# A nanobody against dynein light chain roadblock

The target is dynein light chain roadblock from Entelegynae.

Target sequence: MDPTVNEAEEIYQRLVRKKSVLGVMVFNENGIRTSMDNATTTEMANALVPLNDLARKTVRDLDPDNDLLFFRIRTSKNEMMIGVDEGYLYIVIQDARFIRTQHMPK

Starting nanobody, numbered sequentially rather than by an antibody scheme: QLQLVESGGGLVQAGGSMRLSCAASRSIVLFNVGWHRQAPGKQRELVAKIFLDSTSYADSVKGRFTISRDNTKNTVYLQMNSLKVEDTAVYYCAAFDFVTEQLYWGQGTQVTVSS

Predicted structure:
Amino acid sequence: MDPTVNEAEEIYQRLVRKKSVLGVMVFNENGIRTSMDNATTTEMANALVPLNDLARKTVRDLDPDNDLLFFRIRTSKNEMMIGVDEGYLYIVIQDARFIRTQHMPK
Amino acid sequence: QLQLVESGGGLVQAGGSMRLSCAASRSIVLFNVGWHRQAPGKQRELVAKIFLDSTSYADSVKGRFTISRDNTKNTVYLQMNSLKVEDTAVYYCAAFDFVTEQLYWGQGTQVTVSS
Repeated sequence: MDPTVNEAEEIYQRLVRKKSVLGVMVFNENGIRTSMDNATTTEMANALVPLNDLARKTVRDLDPDNDLLFFRIRTSKNEMMIGVDEGYLYIVIQDARFIRTQHMPK
Repeated sequence: QLQLVESGGGLVQAGGSMRLSCAASRSIVLFNVGWHRQAPGKQRELVAKIFLDSTSYADSVKGRFTISRDNTKNTVYLQMNSLKVEDTAVYYCAAFDFVTEQLYWGQGTQVTVSS
């Protein structure tokens, strides 16, 4: 009676359908689901996962009872979000034109 | 292709400690990496595995062995404490690439625990 609908797959499908989203990858110990080709997926993960590891360490060093939920990098062209939710690691790339971005005064 | 090179094995007295290293020829961020061991006359068995910050261990080594990795060095470690004679085996590093679904093995490093 309980047909399997993977919660992570539902999240992935919602994210990949949004106009502002340029790319999504979701992975855990059992695999990876990605909207990008293999070369791009590998390049992005190789860059962002070590950065997330350092950010998580920084959060825990400042407060050992805390943990990093997600990390956002806003650039002139896009916003890259990486986070962990219930045993999954998410990377979302979003077009800057569809997020509330303003050029911030110094 | 990916090359894996194990190091750090050798002779150690029971109760001692040893750290194995598995150096990869390129990034292994998207790999499930495991340590396996094979004692003489026995089947190869999984000892520990790591993917991102998720780890798991065989019951026989839980609490004594710790798997870890350093992505900046493309290296996975196995810290082995409270070693027993029955831990004597050739230890192999294996890496599974989730993107290409390829499995790679190292050549192994001998660990001998003497009483």

All structures and binding outcomes here are computed predictions, not measurements.

## The binding loops

Variant 1 changes binder valine 29 to tyrosine and leucine 30 to glutamine. In CDR1, Val29 rests on target Ala45, Val49 and Pro50, and Leu30 on target Phe27 and Ala45. Does the variant gain or lose affinity?

Prediction: It loses a great deal, and no reliable binding pose emerges. Added bulk and polarity probably suit this nonpolar patch poorly. The starting design remains the running best.

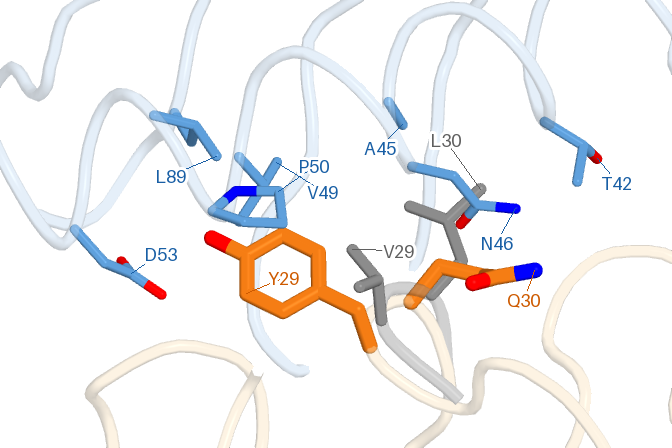
Tyr29 and Gln30 overlaid on the earlier pose near target Ala45 and Val49, with old side chains gray, new ones orange and target residues blue. Dashes in these pictures mark polar contacts in a single prediction; some don't hold up in repeat predictions, and the text doesn't count them.

Variant 2 changes serine 54 to phenylalanine in CDR2 and phenylalanine 98 to histidine in CDR3. Ser54 grazes target Glu29, while Phe98 lies against target Glu29, Asn30 and Gly31. Does the binder hold on any differently?

Prediction: Yes, it holds on better, and both mutations are carried forward. Phe54 covers target Asn28 and Glu29, and His98 meets target Gly31 and Ile32. Fuller coverage of this loop may help, though neither mutation can be credited alone.

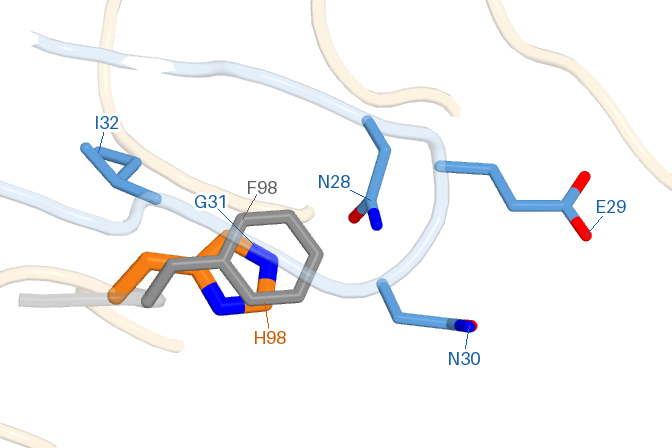
Phenylalanine 98 to histidine, beside target residues Asn28 through Ile32.

Variant 3 changes phenylalanine 51 to glutamine and valine 99 to leucine. Phe51 contacts target Asn28, Glu29, Gly31 and Ile32, and Val99 touches target Asn38. Does this affect binding?

Prediction: It seems to: binding improves, making this the running best. Gln51 meets target Phe27 and hydrogen bonds to the backbone of target Gly87. The longer Leu99 reaches target Ile32 as well as Asn38, plausibly burying more nonpolar surface. Either mutation could contribute.

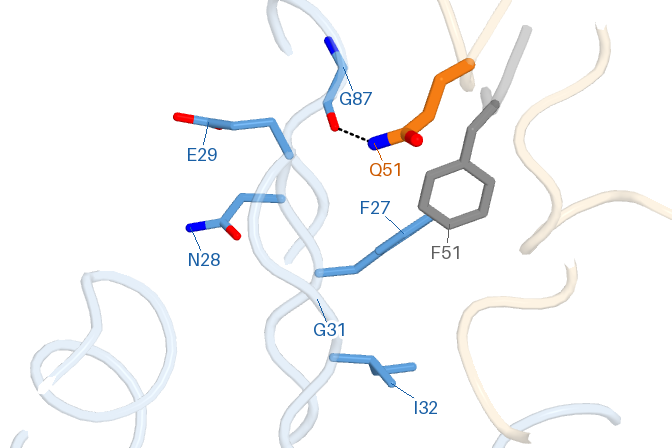
Phenylalanine 51 to glutamine, with target Phe27, Ile32 and Gly87.

## Around CDR2

Variant 4 changes binder leucine 52 to isoleucine and aspartate 53 to asparagine. Leu52 sits against target Phe27, Gly87, Tyr88 and Leu89. Binder Asp53 forms a salt bridge with target Arg56, touches Val84 and hydrogen bonds to the Gly87 backbone. Is affinity gained or lost?

Prediction: Neither; it is about the same, and the running best stands. Ile52 keeps most of leucine's contacts, while Asn53 only brushes target Val84 and Gly87. The salt bridge appears dispensable in this setting.

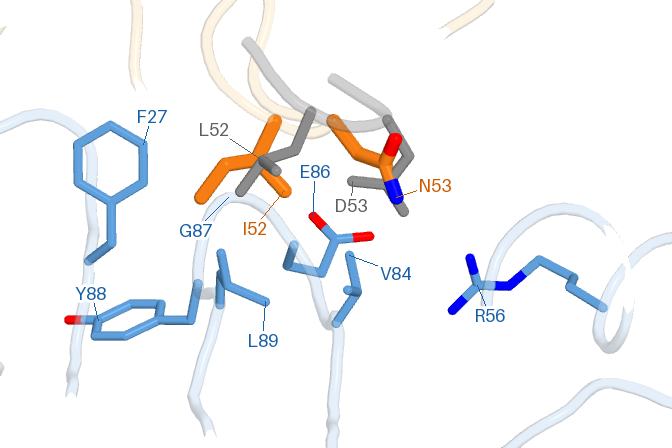
Leucine 52 to isoleucine and aspartate 53 to asparagine, near target Phe27, Arg56 and Tyr88.

Variant 5 changes phenylalanine 54 to asparagine and leucine 99 to tyrosine. Phe54 now only skims target Glu86 and Gly87, while Leu99 contacts target Ile32 and Asn38. Does the binder's hold change?

Prediction: Yes, it loosens, so neither mutation is kept. Asn54 stays at the margin, and Tyr99 adds target Thr41, while binder Leu30 loses target Met25. These contacts do not clearly explain the decline.

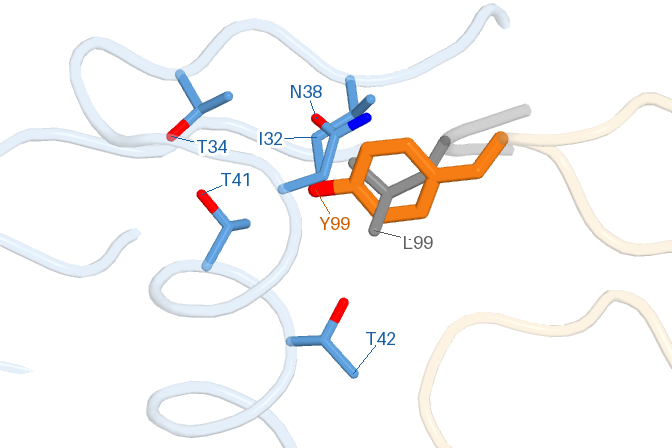
Leucine 99 to tyrosine, among target Ile32, Asn38 and Thr41.

## The target helix and neighboring strands

Variant 6 changes serine 27 to proline and leucine 30 to isoleucine. Ser27 hydrogen bonds to target Asn46, and Leu30 nestles against target Met25, Phe27 and Ala45. Is binding affected?

Prediction: It seems so: binding weakens, and the running best stays. Pro27 touches target Asn46 without the hydrogen bond, and Ile30 trades target Met25 for Ile32 and Thr42. Losing serine's hydroxyl may matter, though several other contacts shift too.

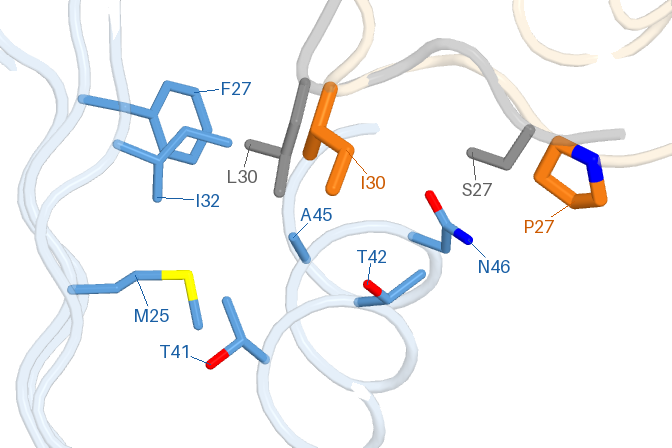
Serine 27 to proline and leucine 30 to isoleucine, near target Met25, Phe27 and Asn46.

Variant 7 changes histidine 98 to valine and threonine 100 to tyrosine. His98 now leans on target Phe27, and Thr100 hardly reaches target Asn38. Does affinity rise or fall?

Prediction: Neither; it is essentially unchanged, and the mutations are not kept. Val98 contacts target Phe27 and Ile32, and Tyr100 settles against target Asn38. The extra contact brings no evident benefit.

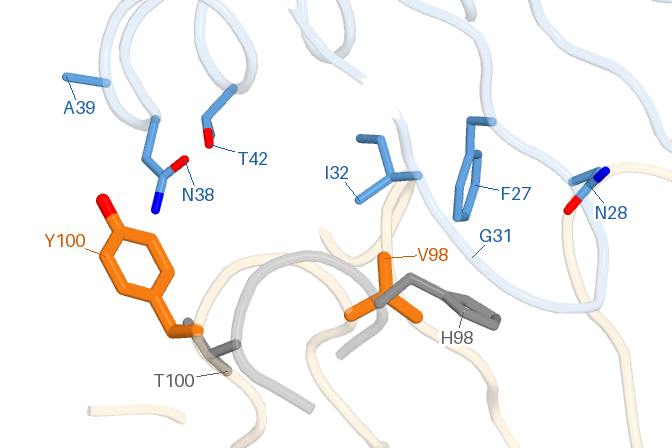
Histidine 98 to valine and threonine 100 to tyrosine, with target Phe27, Ile32 and Asn38.

Variant 8 changes valine 29 to aspartate and leucine 52 to methionine. Val29 touches target Ala45 and Val49, and Leu52 touches target Phe27, Gly87, Tyr88 and Leu89. Does the binder hold on differently?

Prediction: Yes, it holds far less well, with no dependable pose, and the variant is dropped. Placing a charge against nonpolar helix residues is a likely cost, although Met52 may share the blame.

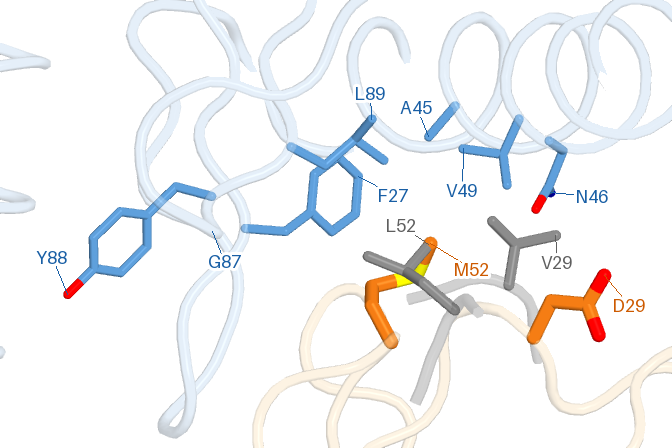
Valine 29 to aspartate and leucine 52 to methionine, near target Ala45, Val49 and Tyr88.

Variant 9 changes valine 29 to leucine and leucine 99 to valine. Val29 sits on target Ala45 and Val49, and Leu99 on target Ile32 and Asn38. Does the exchange affect binding?

Prediction: It seems to: binding weakens sharply, and the running best is retained. The binder cannot be placed with confidence. Since earlier designs dock with Val99, suspicion falls mainly on Leu29, which may be too long to fit well against the helix.

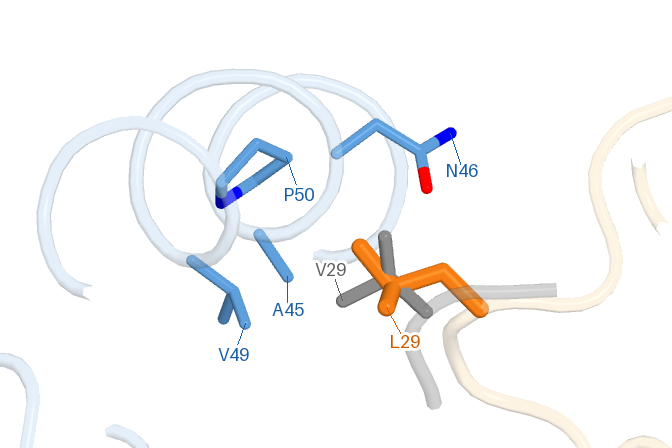
Valine 29 to leucine, facing target Ala45, Asn46, Val49 and Pro50.

Variant 10 changes serine 27 to aspartate and leucine 99 to serine. Ser27 hydrogen bonds to target Asn46, while Leu99 lies against target Ile32 and Asn38. Does the variant gain or lose affinity?

Prediction: It loses heavily and is set aside. No trustworthy pose is available to inspect. A small polar serine probably cannot replace leucine's nonpolar packing, and Asp27 may disturb the bond to target Asn46.

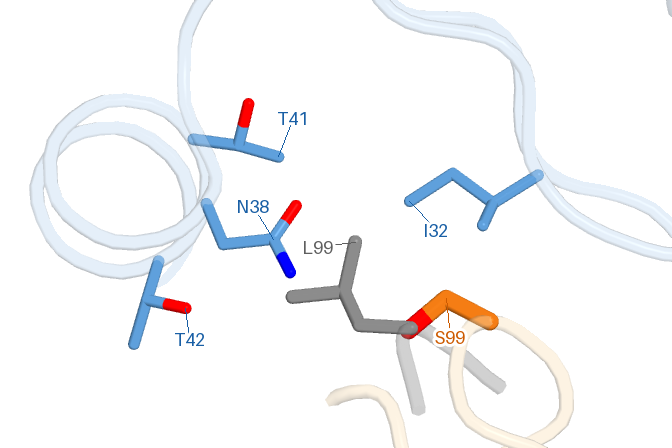
Leucine 99 to serine, overlaid on the earlier pose near target Ile32 and Asn38.

## The target's loops

Variant 11 changes glutamine 51 to phenylalanine and histidine 98 to phenylalanine. Both existing residues touch target Phe27, and Gln51 also bonds to the backbone of target Gly87. Is the binder's hold any different?

Prediction: Not really; it is much as before, and the running best stands. Phe51 spreads over target Phe27, Asn28, Gly31 and Ile32, and Phe98 over target Asn30, Gly31 and Ile32. Broader packing may offset the lost hydrogen bonding to Gly87.

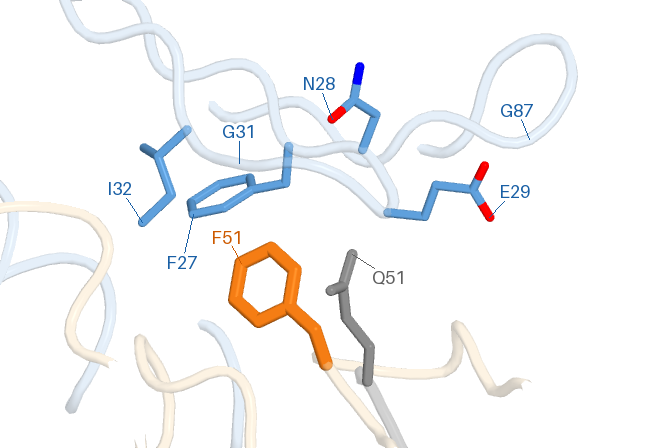
Glutamine 51 to phenylalanine, with target Phe27, Asn28, Ile32 and Gly87.

Variant 12 changes valine 29 to methionine and histidine 98 to phenylalanine. Val29 contacts target Ala45 and Val49, and His98 contacts target Phe27. Does this affect binding?

Prediction: It seems to: binding weakens, so neither mutation stays. Met29 lies on target Asn46, Val49 and Pro50, Phe98 lies on target Glu29 through Gly31, and binder Ser27 loses its hydrogen bond. With Phe98 tolerated in variant 11, the longer methionine is the likelier cause.

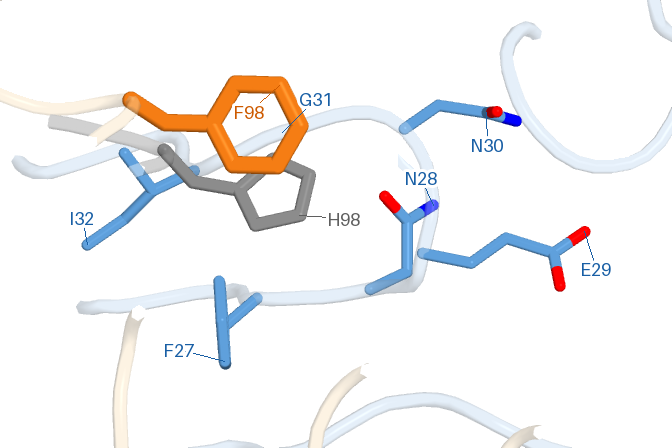
Histidine 98 to phenylalanine, beside target residues Phe27 through Ile32.

Variant 13 changes binder aspartate 53 to threonine and phenylalanine 54 to arginine. The aspartate pairs with target Arg56 and contacts Val84 and Gly87, while Phe54 grazes target Glu86 and Gly87. Is affinity gained or lost?

Prediction: Neither; it stays about level, and the running best is unchanged. Thr53 makes only glancing contacts, and Arg54 rests against target Glu86. A positive charge beside that glutamate may compensate for the missing salt bridge.

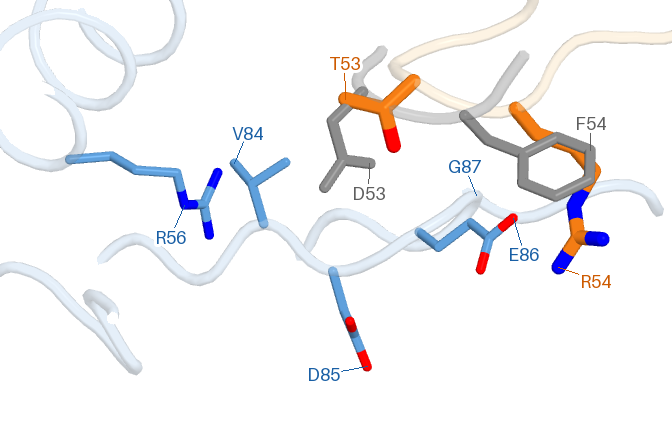
Aspartate 53 to threonine and phenylalanine 54 to arginine, near target Arg56 and Glu86.

Variant 14 changes leucine 30 to valine and glutamine 51 to phenylalanine. Leu30 touches target Met25, Phe27 and Ala45, while Gln51 meets target Phe27 and the Gly87 backbone. Does the binder hold on any differently?

Prediction: Yes, it holds on better and becomes the running best. Val30 touches target Ile32, Phe51 covers target Asn28, Glu29, Gly31 and Ile32, and Phe54 regains target Asn28 and Glu29. Phe51 brings no net gain alongside Phe98 in variant 11, so its value may depend on having Val30 or His98 with it.

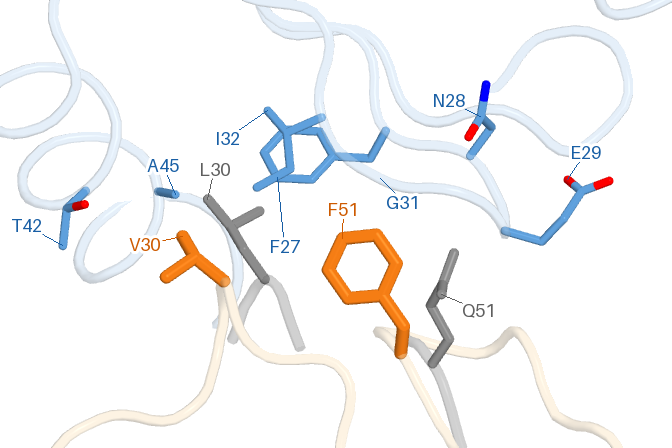
Leucine 30 to valine and glutamine 51 to phenylalanine, around target Asn28, Glu29 and Ile32.

## Along the helical face

Variant 15 changes serine 27 to tyrosine and valine 29 to tryptophan. Ser27 hydrogen bonds to target Asn46, and Val29 now fits among target Ala45, Asn46, Val49 and Pro50. Is binding affected?

Prediction: It seems so: binding weakens greatly, no convincing pose is found, and the variant is discarded. Two large aromatic side chains probably cannot fit where CDR1 approaches the helix so closely.

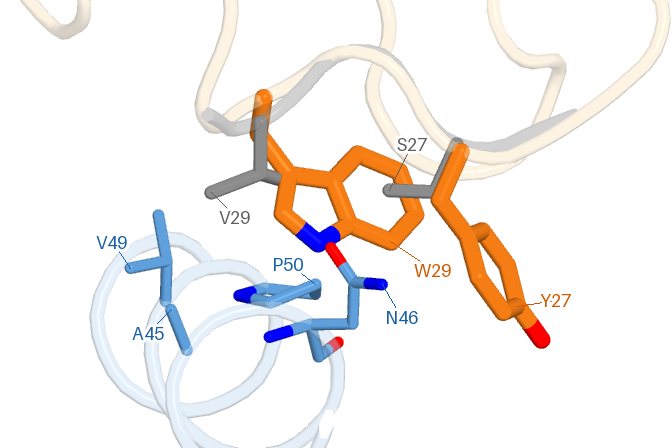
Serine 27 to tyrosine and valine 29 to tryptophan, by target Asn46, Val49 and Pro50.

Variant 16 changes binder valine 29 to leucine and aspartate 53 to glycine. Val29 occupies the same helix patch, and the aspartate pairs with target Arg56. Does affinity rise or fall?

Prediction: It falls steeply, and the running best stays. Leu29 loses target Ala45, Gly53 makes no lasting contact, and the salt bridge from binder framework Arg69 to target Asp53 disappears. Poorer fit and lost charge pairing may both contribute.

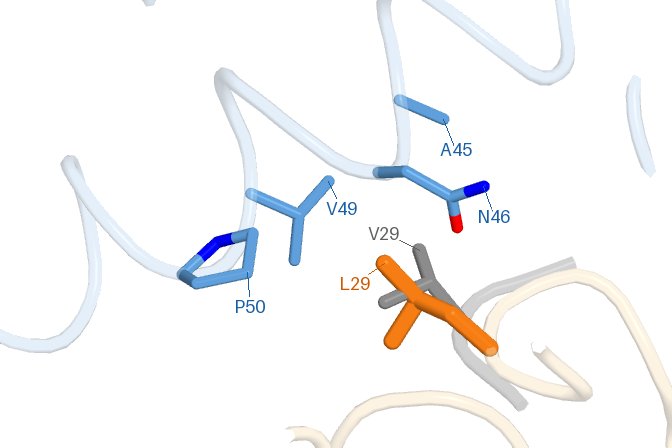
Valine 29 to leucine, against target Ala45, Asn46, Val49 and Pro50.

Variant 17 changes binder aspartate 53 to glycine and leucine 99 to phenylalanine. The aspartate pairs with target Arg56. Leu99 contacts target Ile32, Asn38, Thr41 and Thr42, and its backbone hydrogen bonds to Asn38. Does the binder's hold change?

Prediction: Yes, it loosens greatly, and neither mutation is kept. Both salt bridges vanish again, and Phe99 lacks the Thr42 contact and the hydrogen bond. Since Asn53 and Thr53 are tolerated in an earlier design, glycine's flexibility may matter beyond the lost charge, though its effect is not isolated.

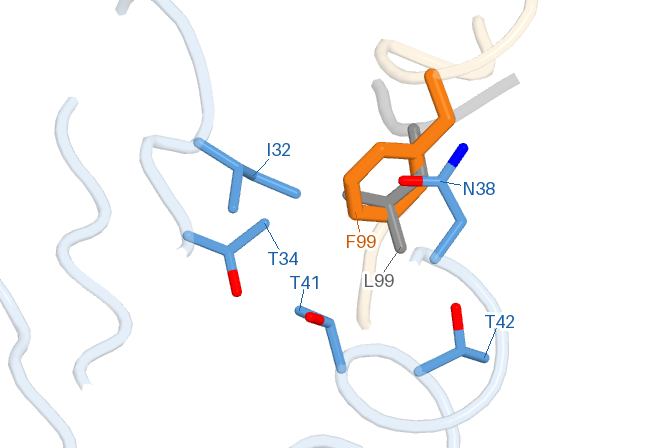
Leucine 99 to phenylalanine, among target Ile32, Asn38, Thr41 and Thr42.

Variant 18 changes valine 29 to methionine and histidine 98 to tyrosine. Val29 touches target Ala45, Asn46, Val49 and Pro50, and His98 touches target Gly31 and Ile32. Does this affect binding?

Prediction: It seems to: binding weakens severely, and the variant is dropped. Met29 keeps valine's partners, while Tyr98 adds target Asn30 and a hydrogen bond to the Glu29 backbone. The contacts do not explain the loss, though it matches every other variant that replaces Val29.

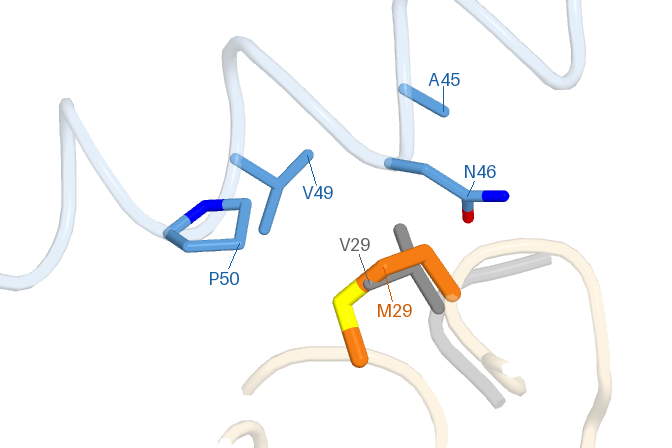
Valine 29 to methionine, beside target Ala45, Asn46, Val49 and Pro50.

## The whole interface

Variant 14 is the best overall, with a confidently modelled interface and far better predicted binding than the start. It carries Val30, Phe54, His98 and Leu99, with position 51 back at its original phenylalanine.

Final sequence: QLQLVESGGGLVQAGGSMRLSCAASRSIVVFNVGWHRQAPGKQRELVAKIFLDFTSYADSVKGRFTISRDNTKNTVYLQMNSLKVEDTAVYYCAAFDHLTEQLYWGQGTQVTVSS

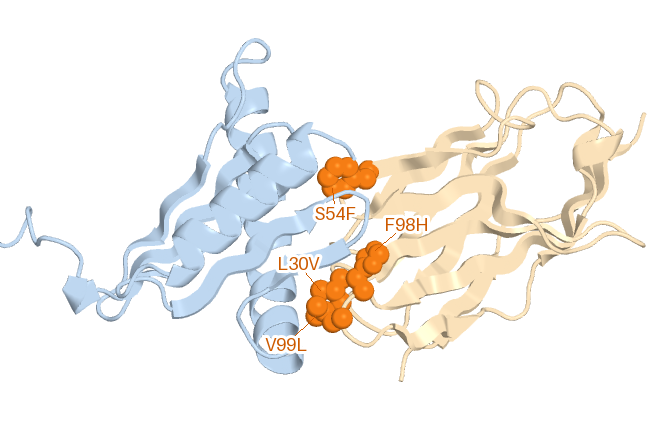
The final complex, with the target pale blue, the binder pale orange and side chains that differ from the start as orange spheres.

The predictions favor compact CDR1 side chains: Ser27 to hydrogen bond with target Asn46, Val29 to fit the helix around Val49, and a small nonpolar residue at 30 to meet target Ile32. Over the target stretch from Asn28 to Ile32, they favor binder Phe51, Phe54 and His98 together, although these positions accept some alternatives. At binder position 99, they favor leucine spanning target Ile32 and the helix near Asn38. Binder Leu52 adds nonpolar contact with target Phe27, while binder Asp53 and Arg69 pair with target Arg56 and Asp53, respectively.

The choices to avoid are larger or charged residues at binder position 29 and, less certainly, glycine at 53, replacements for Ser27, and serine or aromatic rings at 99. Because the mutations come in pairs, each of these preferences is an inference from the predicted pattern.